Target, an HxlR family transcriptional regulator from Micrococcaceae: MTQSPQLSFDTSVDGCPSRSVLRHATDRWTPHIVPVLANGPLRFTQLKKSVAGISSKVLTETLRSLQRDGLVSRHVDAAQMPVRVDYELTDLGRTLILPLGALRTWAETYAGDVLASRERFDTAHDSV

Starting binder, a 63-residue minibinder: MDKLYKKVKKRLKKKYKKDKKYTDEEFDELYKKAVEVAKSEGMKDDDEEVIYMFMDSVIESLQ

A model of the two together, with the target as the first chain:
């Protein structure tokens, strides 16, 4: 028995909360963070190294958003010296691995076509 | 460092304003631990967000 979120929530409807859920799941950095966490918990520094170009501020903010949506959990072992903090996908967060992986694959596959189209548009519209 | 600590302490006191359990001495000790964690993980120990994240994580875990 499958439950259809589209019948209960509908992203085509103005004001539906699923729009913000979709927006957060497809945030600029989420498609890069989720696959890195797919293989298990990571420390903040391991995440930062694995997601090239992300700043500490943006990583912190993104992880907080993912925690708020129930997609990532933060685990603290304060008995360790030094203190150990790990991030892990929740069961809900793991449901994003395949859809975001598919989107990333699409982007990697078609980036050349998209960039060529972008260049043609910019040349034709004199957007500089 | 003193400037960084003041910034992070101000942010944490604002976030946890209803919880008056933490003295300045306790914040100072937690800050020193956060700096050591940042160093041990190869991160800049003057990165405000790294230091804030470690201190916040410990404080939240005690709730």

The site on the target spans helix residues Phe44, Thr45, Lys48, Ser56, Lys57 and Thr60, strand residues Arg74, Val76, Val85 and Tyr87, and loop residues Arg43, Ser55, Pro82 and Val83. Every structure and binding outcome here is predicted from modelled complexes, not measured.

Each mutant is made from, and compared with, the best design so far, called the template. Replaced residues are always the binder's, and the partners they touch are the target's. The starting binder has no reliable docked position, so its contacts are unknown.

## Mutant 1

Is binding preserved, improved or reduced following Glu49→Gln and Met53→Leu in helix 3?

Prediction: Reduced. Removing a charge and branching a flexible side chain leaves the binder without a clear pose, so contacts cannot explain the decline.

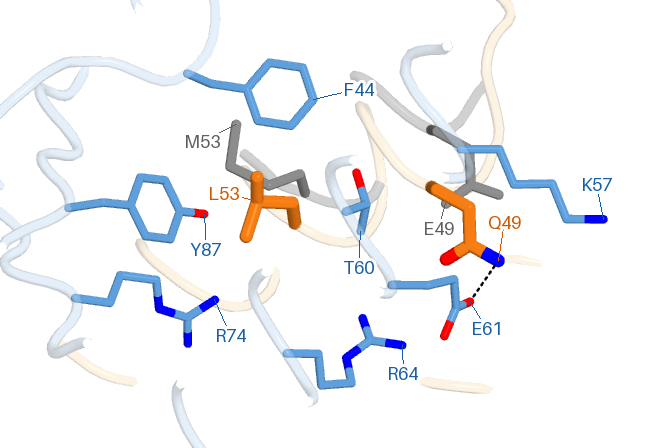
Glu49→Gln and Met53→Leu near target Phe44, Lys57 and Thr60, with old side chains gray, new ones orange and target residues blue. In every panel, a dashed line is a polar contact in that particular model; the text goes by what most predictions agree on, which may be fewer bonds.

## Mutant 2

Are Val50→Asp and Ser57→Gln, both in helix 3, affinity-enhancing, affinity-reducing or affinity-neutral?

Prediction: Affinity-neutral. With these polar replacements, the binder's placement stays uncertain.

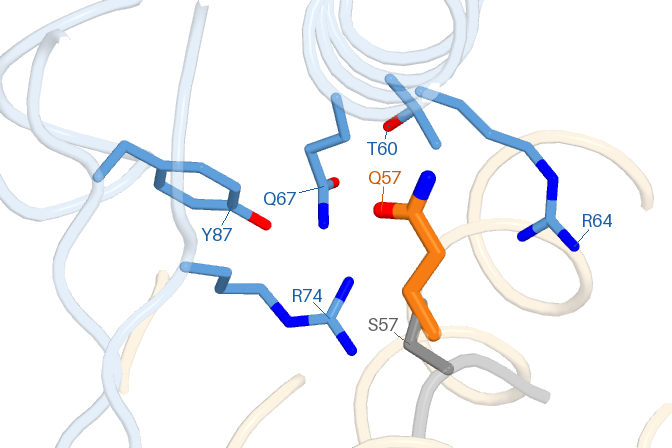
Ser57→Gln near target Arg64 and Arg74, with the old binder overlaid on the new pose.

## Mutant 3

Is the loop replacement Met43→Leu something I'd regret ordering, binding-wise?

Prediction: Not really; binding is about unchanged. Exchanging one hydrophobic side chain for another does not settle the pose.

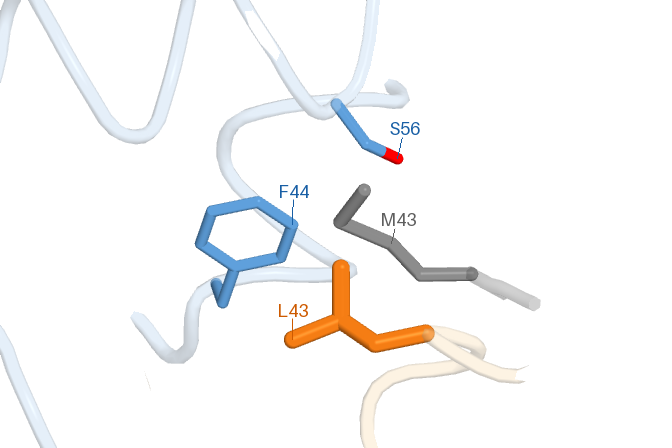
Met43→Leu near target Phe44 and Ser56, with the old binder overlaid on the new pose.

## Mutant 4

Does Ser57→Ala, in helix 3, favour binding or disfavour it?

Prediction: Favours it. A definite pose appears, with Ala57 resting against target Arg74 and Val85. Alanine stabilises helices, and its methyl group probably suits this partly nonpolar spot better than a hydroxyl. This becomes the template.

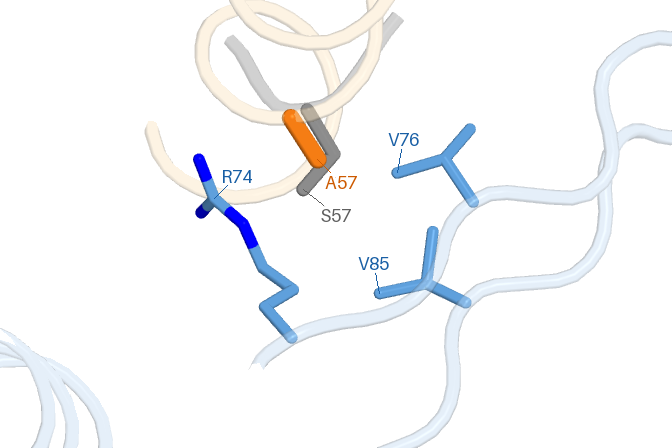
Ser57→Ala beside target Arg74, Val76 and Val85.

## Mutant 5

Val37 in helix 2 lies against target Pro82 and Val83. In helix 3, Val50 grazes Phe44 and Ser56, while Met53 contacts Phe44 and Thr60. Would the binder bind better or worse after Val37→Leu, Val50→Ile and Met53→Tyr?

Prediction: Much worse. The pose becomes unreliable. Three larger side chains may crowd the interface, though none can be blamed individually.

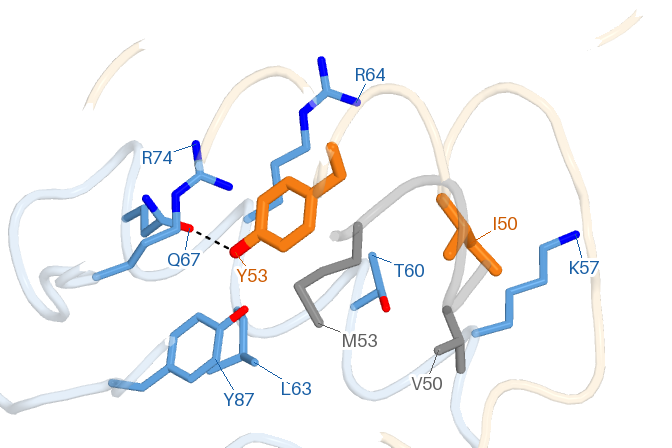
Val50→Ile and Met53→Tyr near target Lys57, Thr60 and Arg74.

## Mutant 6

In helix 2, Val37 touches target Pro82 and Val83, and Ser40 touches Pro82. Is binding preserved, improved or reduced following Val37→Ile and Ser40→Asp?

Prediction: Improved. Ile37 rests on Val83, while Asp40 keeps the Pro82 contact and adds a salt bridge to target Arg43. The charge pairing is a plausible cause, but its share is not isolated. Both replacements enter the template.

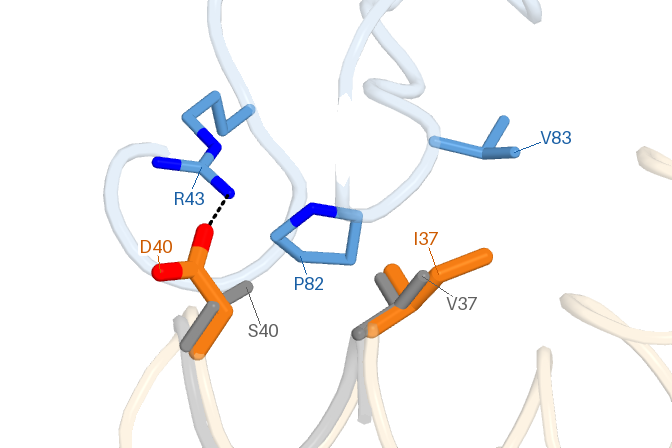
Val37→Ile and Ser40→Asp beside target Arg43, Pro82 and Val83.

## Mutant 7

Ile37 contacts target Val83, and Asp56 in helix 3 forms a salt bridge with Arg74. Are Ile37→Leu and Asp56→Gln affinity-enhancing, affinity-reducing or affinity-neutral?

Prediction: Strongly affinity-reducing. No dependable pose remains. Both mutants containing Leu37 have now lost their pose, hinting that the beta-branched shape of valine or isoleucine fits better, although the lost charge could also matter.

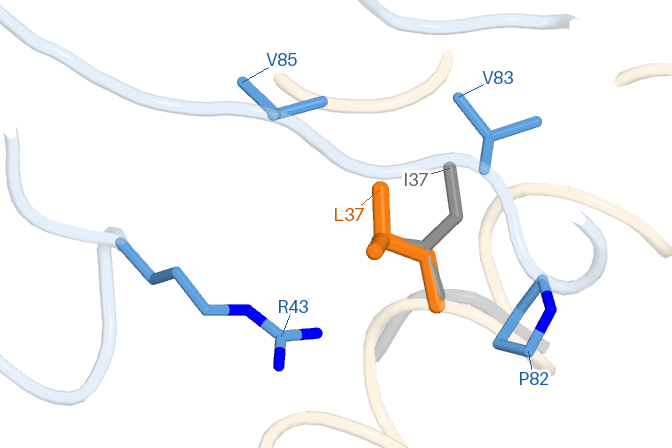
Ile37→Leu near target Pro82, Val83 and Val85.

## Mutant 8

Met43, in the binder's loop, lies against target Phe44 and Thr45. Would I regret ordering Met43→Ile?

Prediction: Not really; binding is about unchanged. Ile43 keeps only the Thr45 contact, suggesting some latitude in hydrophobic shape here. The template retains methionine.

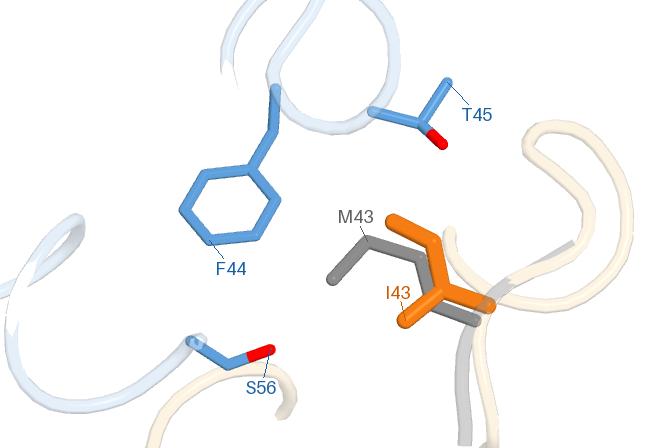
Met43→Ile beside target Phe44 and Thr45.

## Mutant 9

Loop residue Lys21 makes no lasting contact with the target. Does Lys21→Val favour binding or disfavour it?

Prediction: Neither, it seems. Valine also stays clear of the target, which probably explains why losing the charge matters little.

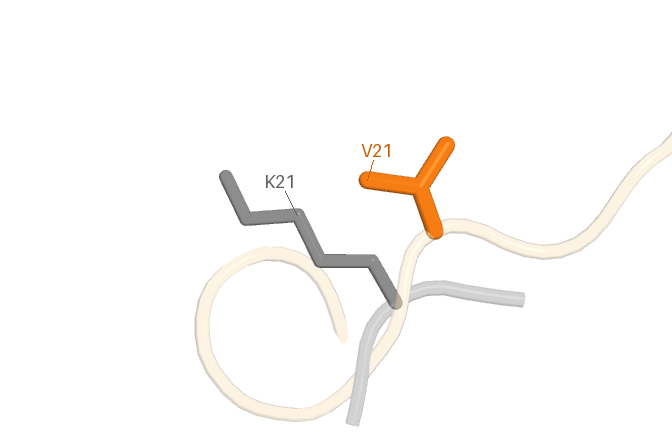
Lys21→Val, with no target residue close enough to draw.

## Mutant 10

Glu41 in helix 2 forms a salt bridge with target Arg43 and hydrogen bonds to the backbone of Phe44 and Thr45. In helix 3, Asp47 brushes Ser56 and Phe54 rests on Val85. Would binding be better or worse after Glu41→Gln, Asp47→Arg and Phe54→Leu?

Prediction: Much worse. The binder has no clear placement. Glutamine cannot form the salt bridge, arginine brings positive charge toward a basic site, and leucine offers less packing surface. Any of these could contribute.

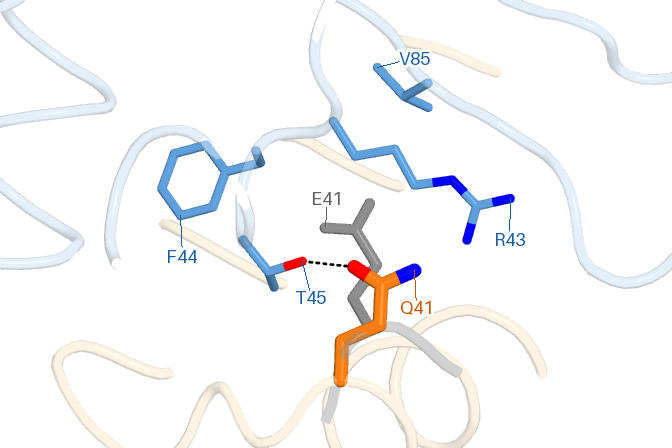
Glu41→Gln near target Arg43, Phe44 and Thr45.

## Mutant 11

Asp40 pairs with target Arg43 and touches Pro82, while Ala57 sits against Arg74 and Val85. Is binding preserved, improved or reduced following Asp40→Trp and Ala57→Asp?

Prediction: Greatly reduced. The pose is no longer dependable. Tryptophan gives up a charge pair, and Asp57, despite the nearby arginine, may be costly to bury against Val85.

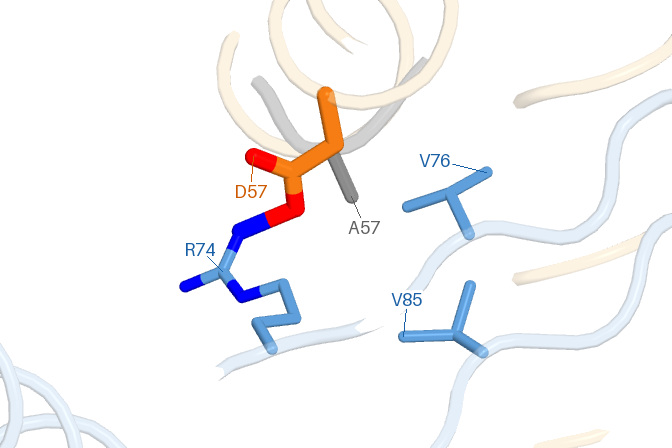
Ala57→Asp near target Arg74, Val76 and Val85.

## Mutant 12

Met43 contacts target Phe44 and Thr45. In helix 3, Asp47 only brushes Ser56 and Val58 only brushes Val83. Are Met43→Ile, Asp47→Leu and Val58→Ile affinity-enhancing, affinity-reducing or affinity-neutral?

Prediction: Strongly affinity-enhancing. Ile43 rests on Phe44, Leu47 has no persistent partner, and Ile58 still only grazes Val83. The new bonds come from binder Asp45, which gains a salt bridge to target Lys48 and hydrogen bonds to the side chain and backbone of Ser56.

Ile43 alone was neutral, so the other replacements or the combination probably matter. Removing Asp47 from an acidic stretch may let the neighbouring loop settle. All three enter the template.

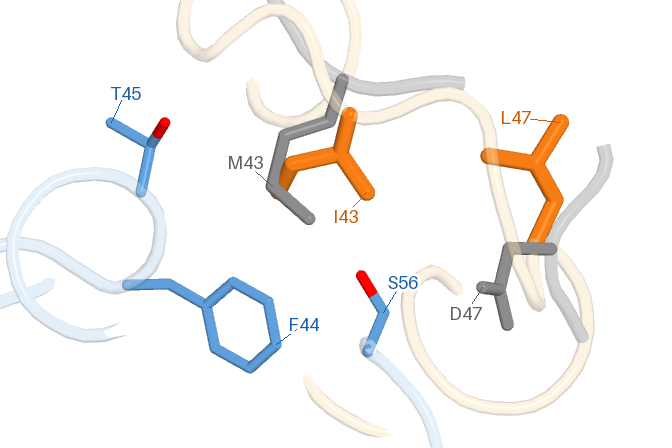
Met43→Ile and Asp47→Leu near target Phe44, Thr45 and Ser56.

## Mutant 13

Glu41 bonds to target Arg43 and the backbone of Phe44 and Thr45. Loop residue Asp46 bonds to the backbone of Ser56 and Lys57, and Asp56 pairs with Arg74. Would I regret ordering Glu41→Asp, Asp46→Glu and Asp56→Asn?

Prediction: Probably; binding gets much worse. Asp41 keeps the salt bridge but misses the Phe44 backbone, Glu46 keeps its contacts, and Asn56 only skims Arg74. Binder Asp45 loses its packing and backbone bond with target Ser56, and a new bridge from binder Glu60 to target Arg64 does not compensate. Side-chain length may matter as well as charge.

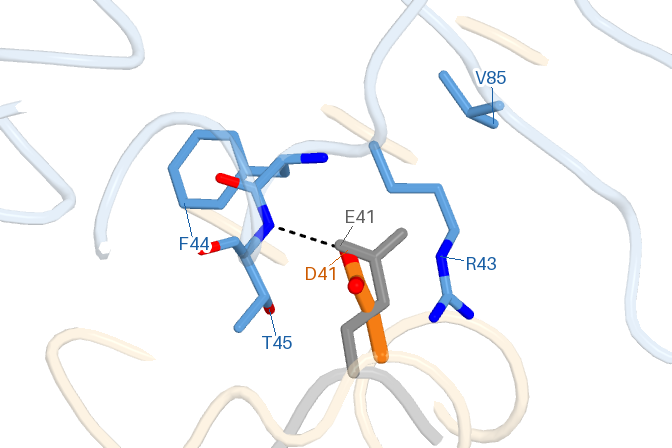
Glu41→Asp beside target Arg43, Phe44 and Thr45.

## Mutant 14

In helix 3, Asp56 and Glu60 both form salt bridges with target Arg74, and Ile58 grazes Val83. Do Asp56→Met, Ile58→Val and Glu60→Tyr favour binding or disfavour it?

Prediction: Neither, it seems. Met56 and Tyr60 only brush Arg74, and Val58 still grazes Val83. The two bridges appear dispensable, perhaps because water competes for these charges. This shifts suspicion in mutants 7 and 13 away from position 56.

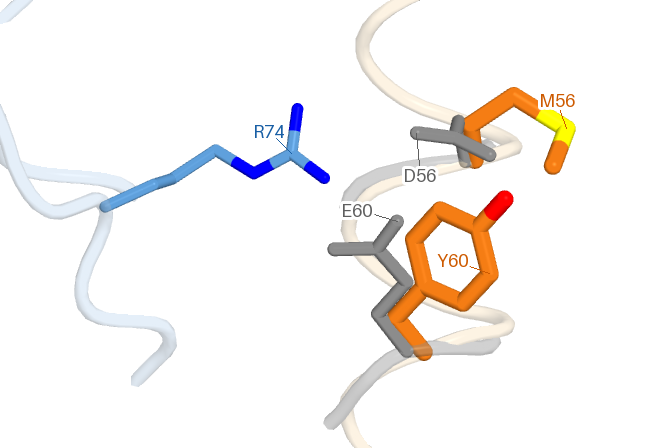
Asp56→Met and Glu60→Tyr beside target Arg74.

## Mutant 15

Neither Lys21 nor its loop neighbour Tyr22 has a steady partner on the target. Would binding be better or worse after Lys21→Val and Tyr22→Leu?

Prediction: Neither, it should be similar. Both new side chains remain away from the interface.

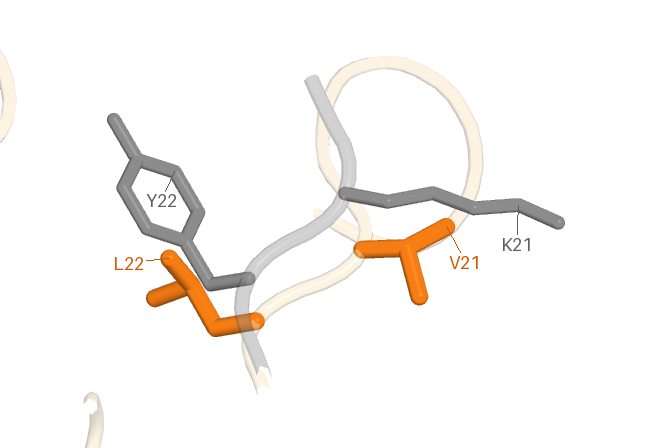
Lys21→Val and Tyr22→Leu, with no target residue close enough to draw.

## Mutant 16

Met53 lies against target Phe44 and Thr60, and Ile58 lightly touches Val83. Is binding preserved, improved or reduced following Met53→Gln and Ile58→Val?

Prediction: Greatly reduced. Gln53 keeps its packing and adds hydrogen bonds to Arg74 and Tyr87, while Val58 grazes Val76, Val83 and Val85. Binder Glu41 and Ile43 gain contacts, but Ile37 leaves target Val83 and Asp40 leaves Arg43 and Pro82. Val58 was tolerated in mutant 14, so Gln53 is the likelier cause. Its new bonds may not repay burying an amide beside Phe44.

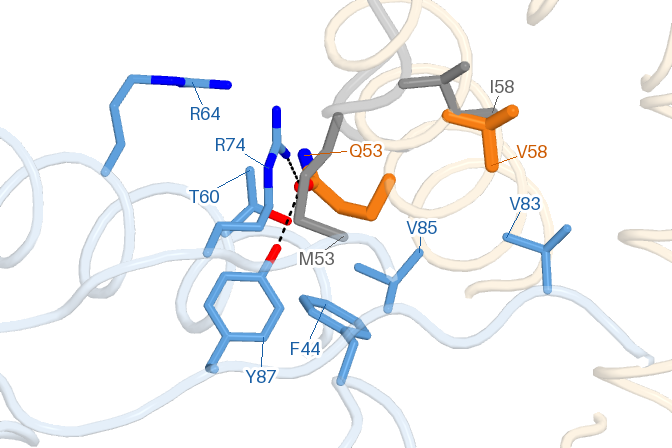
Met53→Gln and Ile58→Val near target Phe44, Arg74, Val83 and Tyr87.

## Mutant 17

Glu36 in helix 2 just reaches target Pro82. Is Glu36→Asp affinity-enhancing, affinity-reducing or affinity-neutral?

Prediction: Affinity-neutral. Asp36 keeps the charge and the faint contact, as might suit a peripheral position. Binder Asp56 gains a salt bridge to target Arg64 without evident benefit.

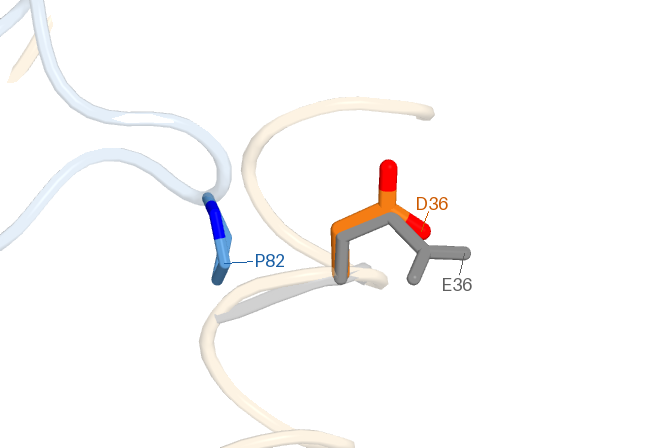
Glu36→Asp beside target Pro82.

## Mutant 18

Glu41 engages target Arg43, Phe44 and Thr45, while Glu60 pairs with Arg74. Would I regret ordering Glu41→Arg and Glu60→Asp?

Prediction: Probably; binding gets much worse. The model cannot place the binder reliably. Position 60 has already tolerated tyrosine, so Arg41 is the main suspect, as it should repel Arg43 and cannot accept the backbone hydrogen bonds.

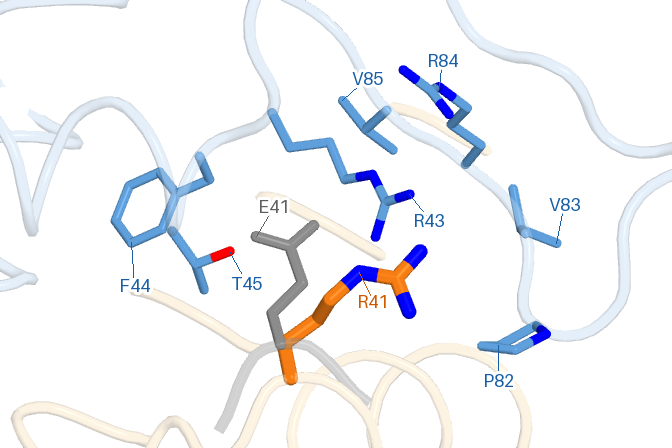
Glu41→Arg near target Arg43, Phe44 and Thr45.

## Mutant 19

Asp40 pairs with target Arg43 and touches Pro82, and Ala57 contacts Arg74 and Val85. Do Asp40→Ser and Ala57→Thr favour binding or disfavour it?

Prediction: They disfavour it. Ser40 keeps Pro82 but loses the salt bridge, while Thr57 keeps its packing and adds a hydrogen bond to Arg74. The lost charge, threonine's poorer fit in a helix, or both may outweigh that bond.

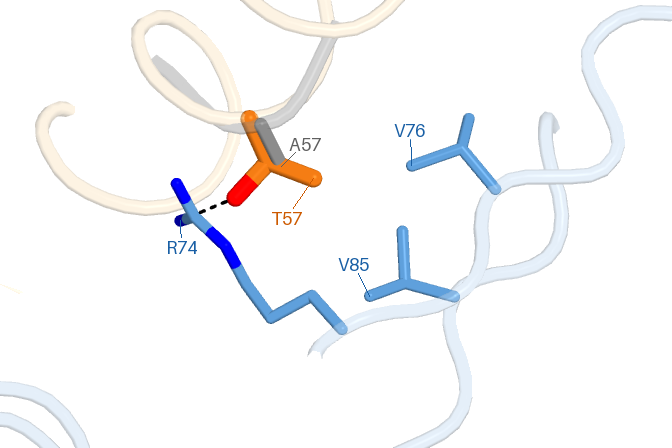
Asp40→Ser and Ala57→Thr are the replacements, with position 57 shown beside target Arg74, Val76 and Val85.

## What this target wants

The best design is mutant 12, which carries Val37→Ile, Ser40→Asp, Met43→Ile, Asp47→Leu, Ser57→Ala and Val58→Ile. It has a confidently modelled interface and is predicted to bind far better than the starting binder.

Final binder: MDKLYKKVKKRLKKKYKKDKKYTDEEFDELYKKAVEIAKDEGIKDDLEEVIYMFMDAIIESLQ

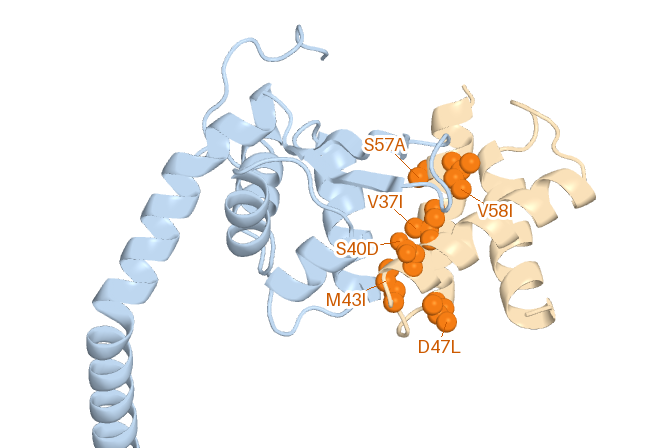
The whole final complex, with the target pale blue, the binder pale orange and side chains that differ from the start as orange spheres.

The predictions favour acidic residues along the end of helix 2 and the following loop. Binder Asp40 and Glu41 pair with target Arg43, and Glu41 also reaches the backbone of Phe44 and Thr45. Binder Asp45 engages target Lys48 and Ser56, while Asp46 holds the backbone of Ser56 and Lys57.

Alongside these, the models favour nonpolar packing: binder Ile43, Val50 and Met53 on target Phe44, Ile37 on Val83, and Phe54 and a small Ala57 on Val85. Leu47 belongs to the most favourable combination, though its effect seems indirect. Binder positions 21, 22 and 36 look tolerant, and the salt bridges from 56 and 60 appear optional.

The predictions argue against changing the charge or length of Glu41, removing the acid at 40, placing leucine at 37, replacing Met53, or putting a polar side chain at 57. Most of these warnings come from combined replacements and remain inferences. Extra hydrogen bonds or salt bridges do not by themselves ensure better predicted binding.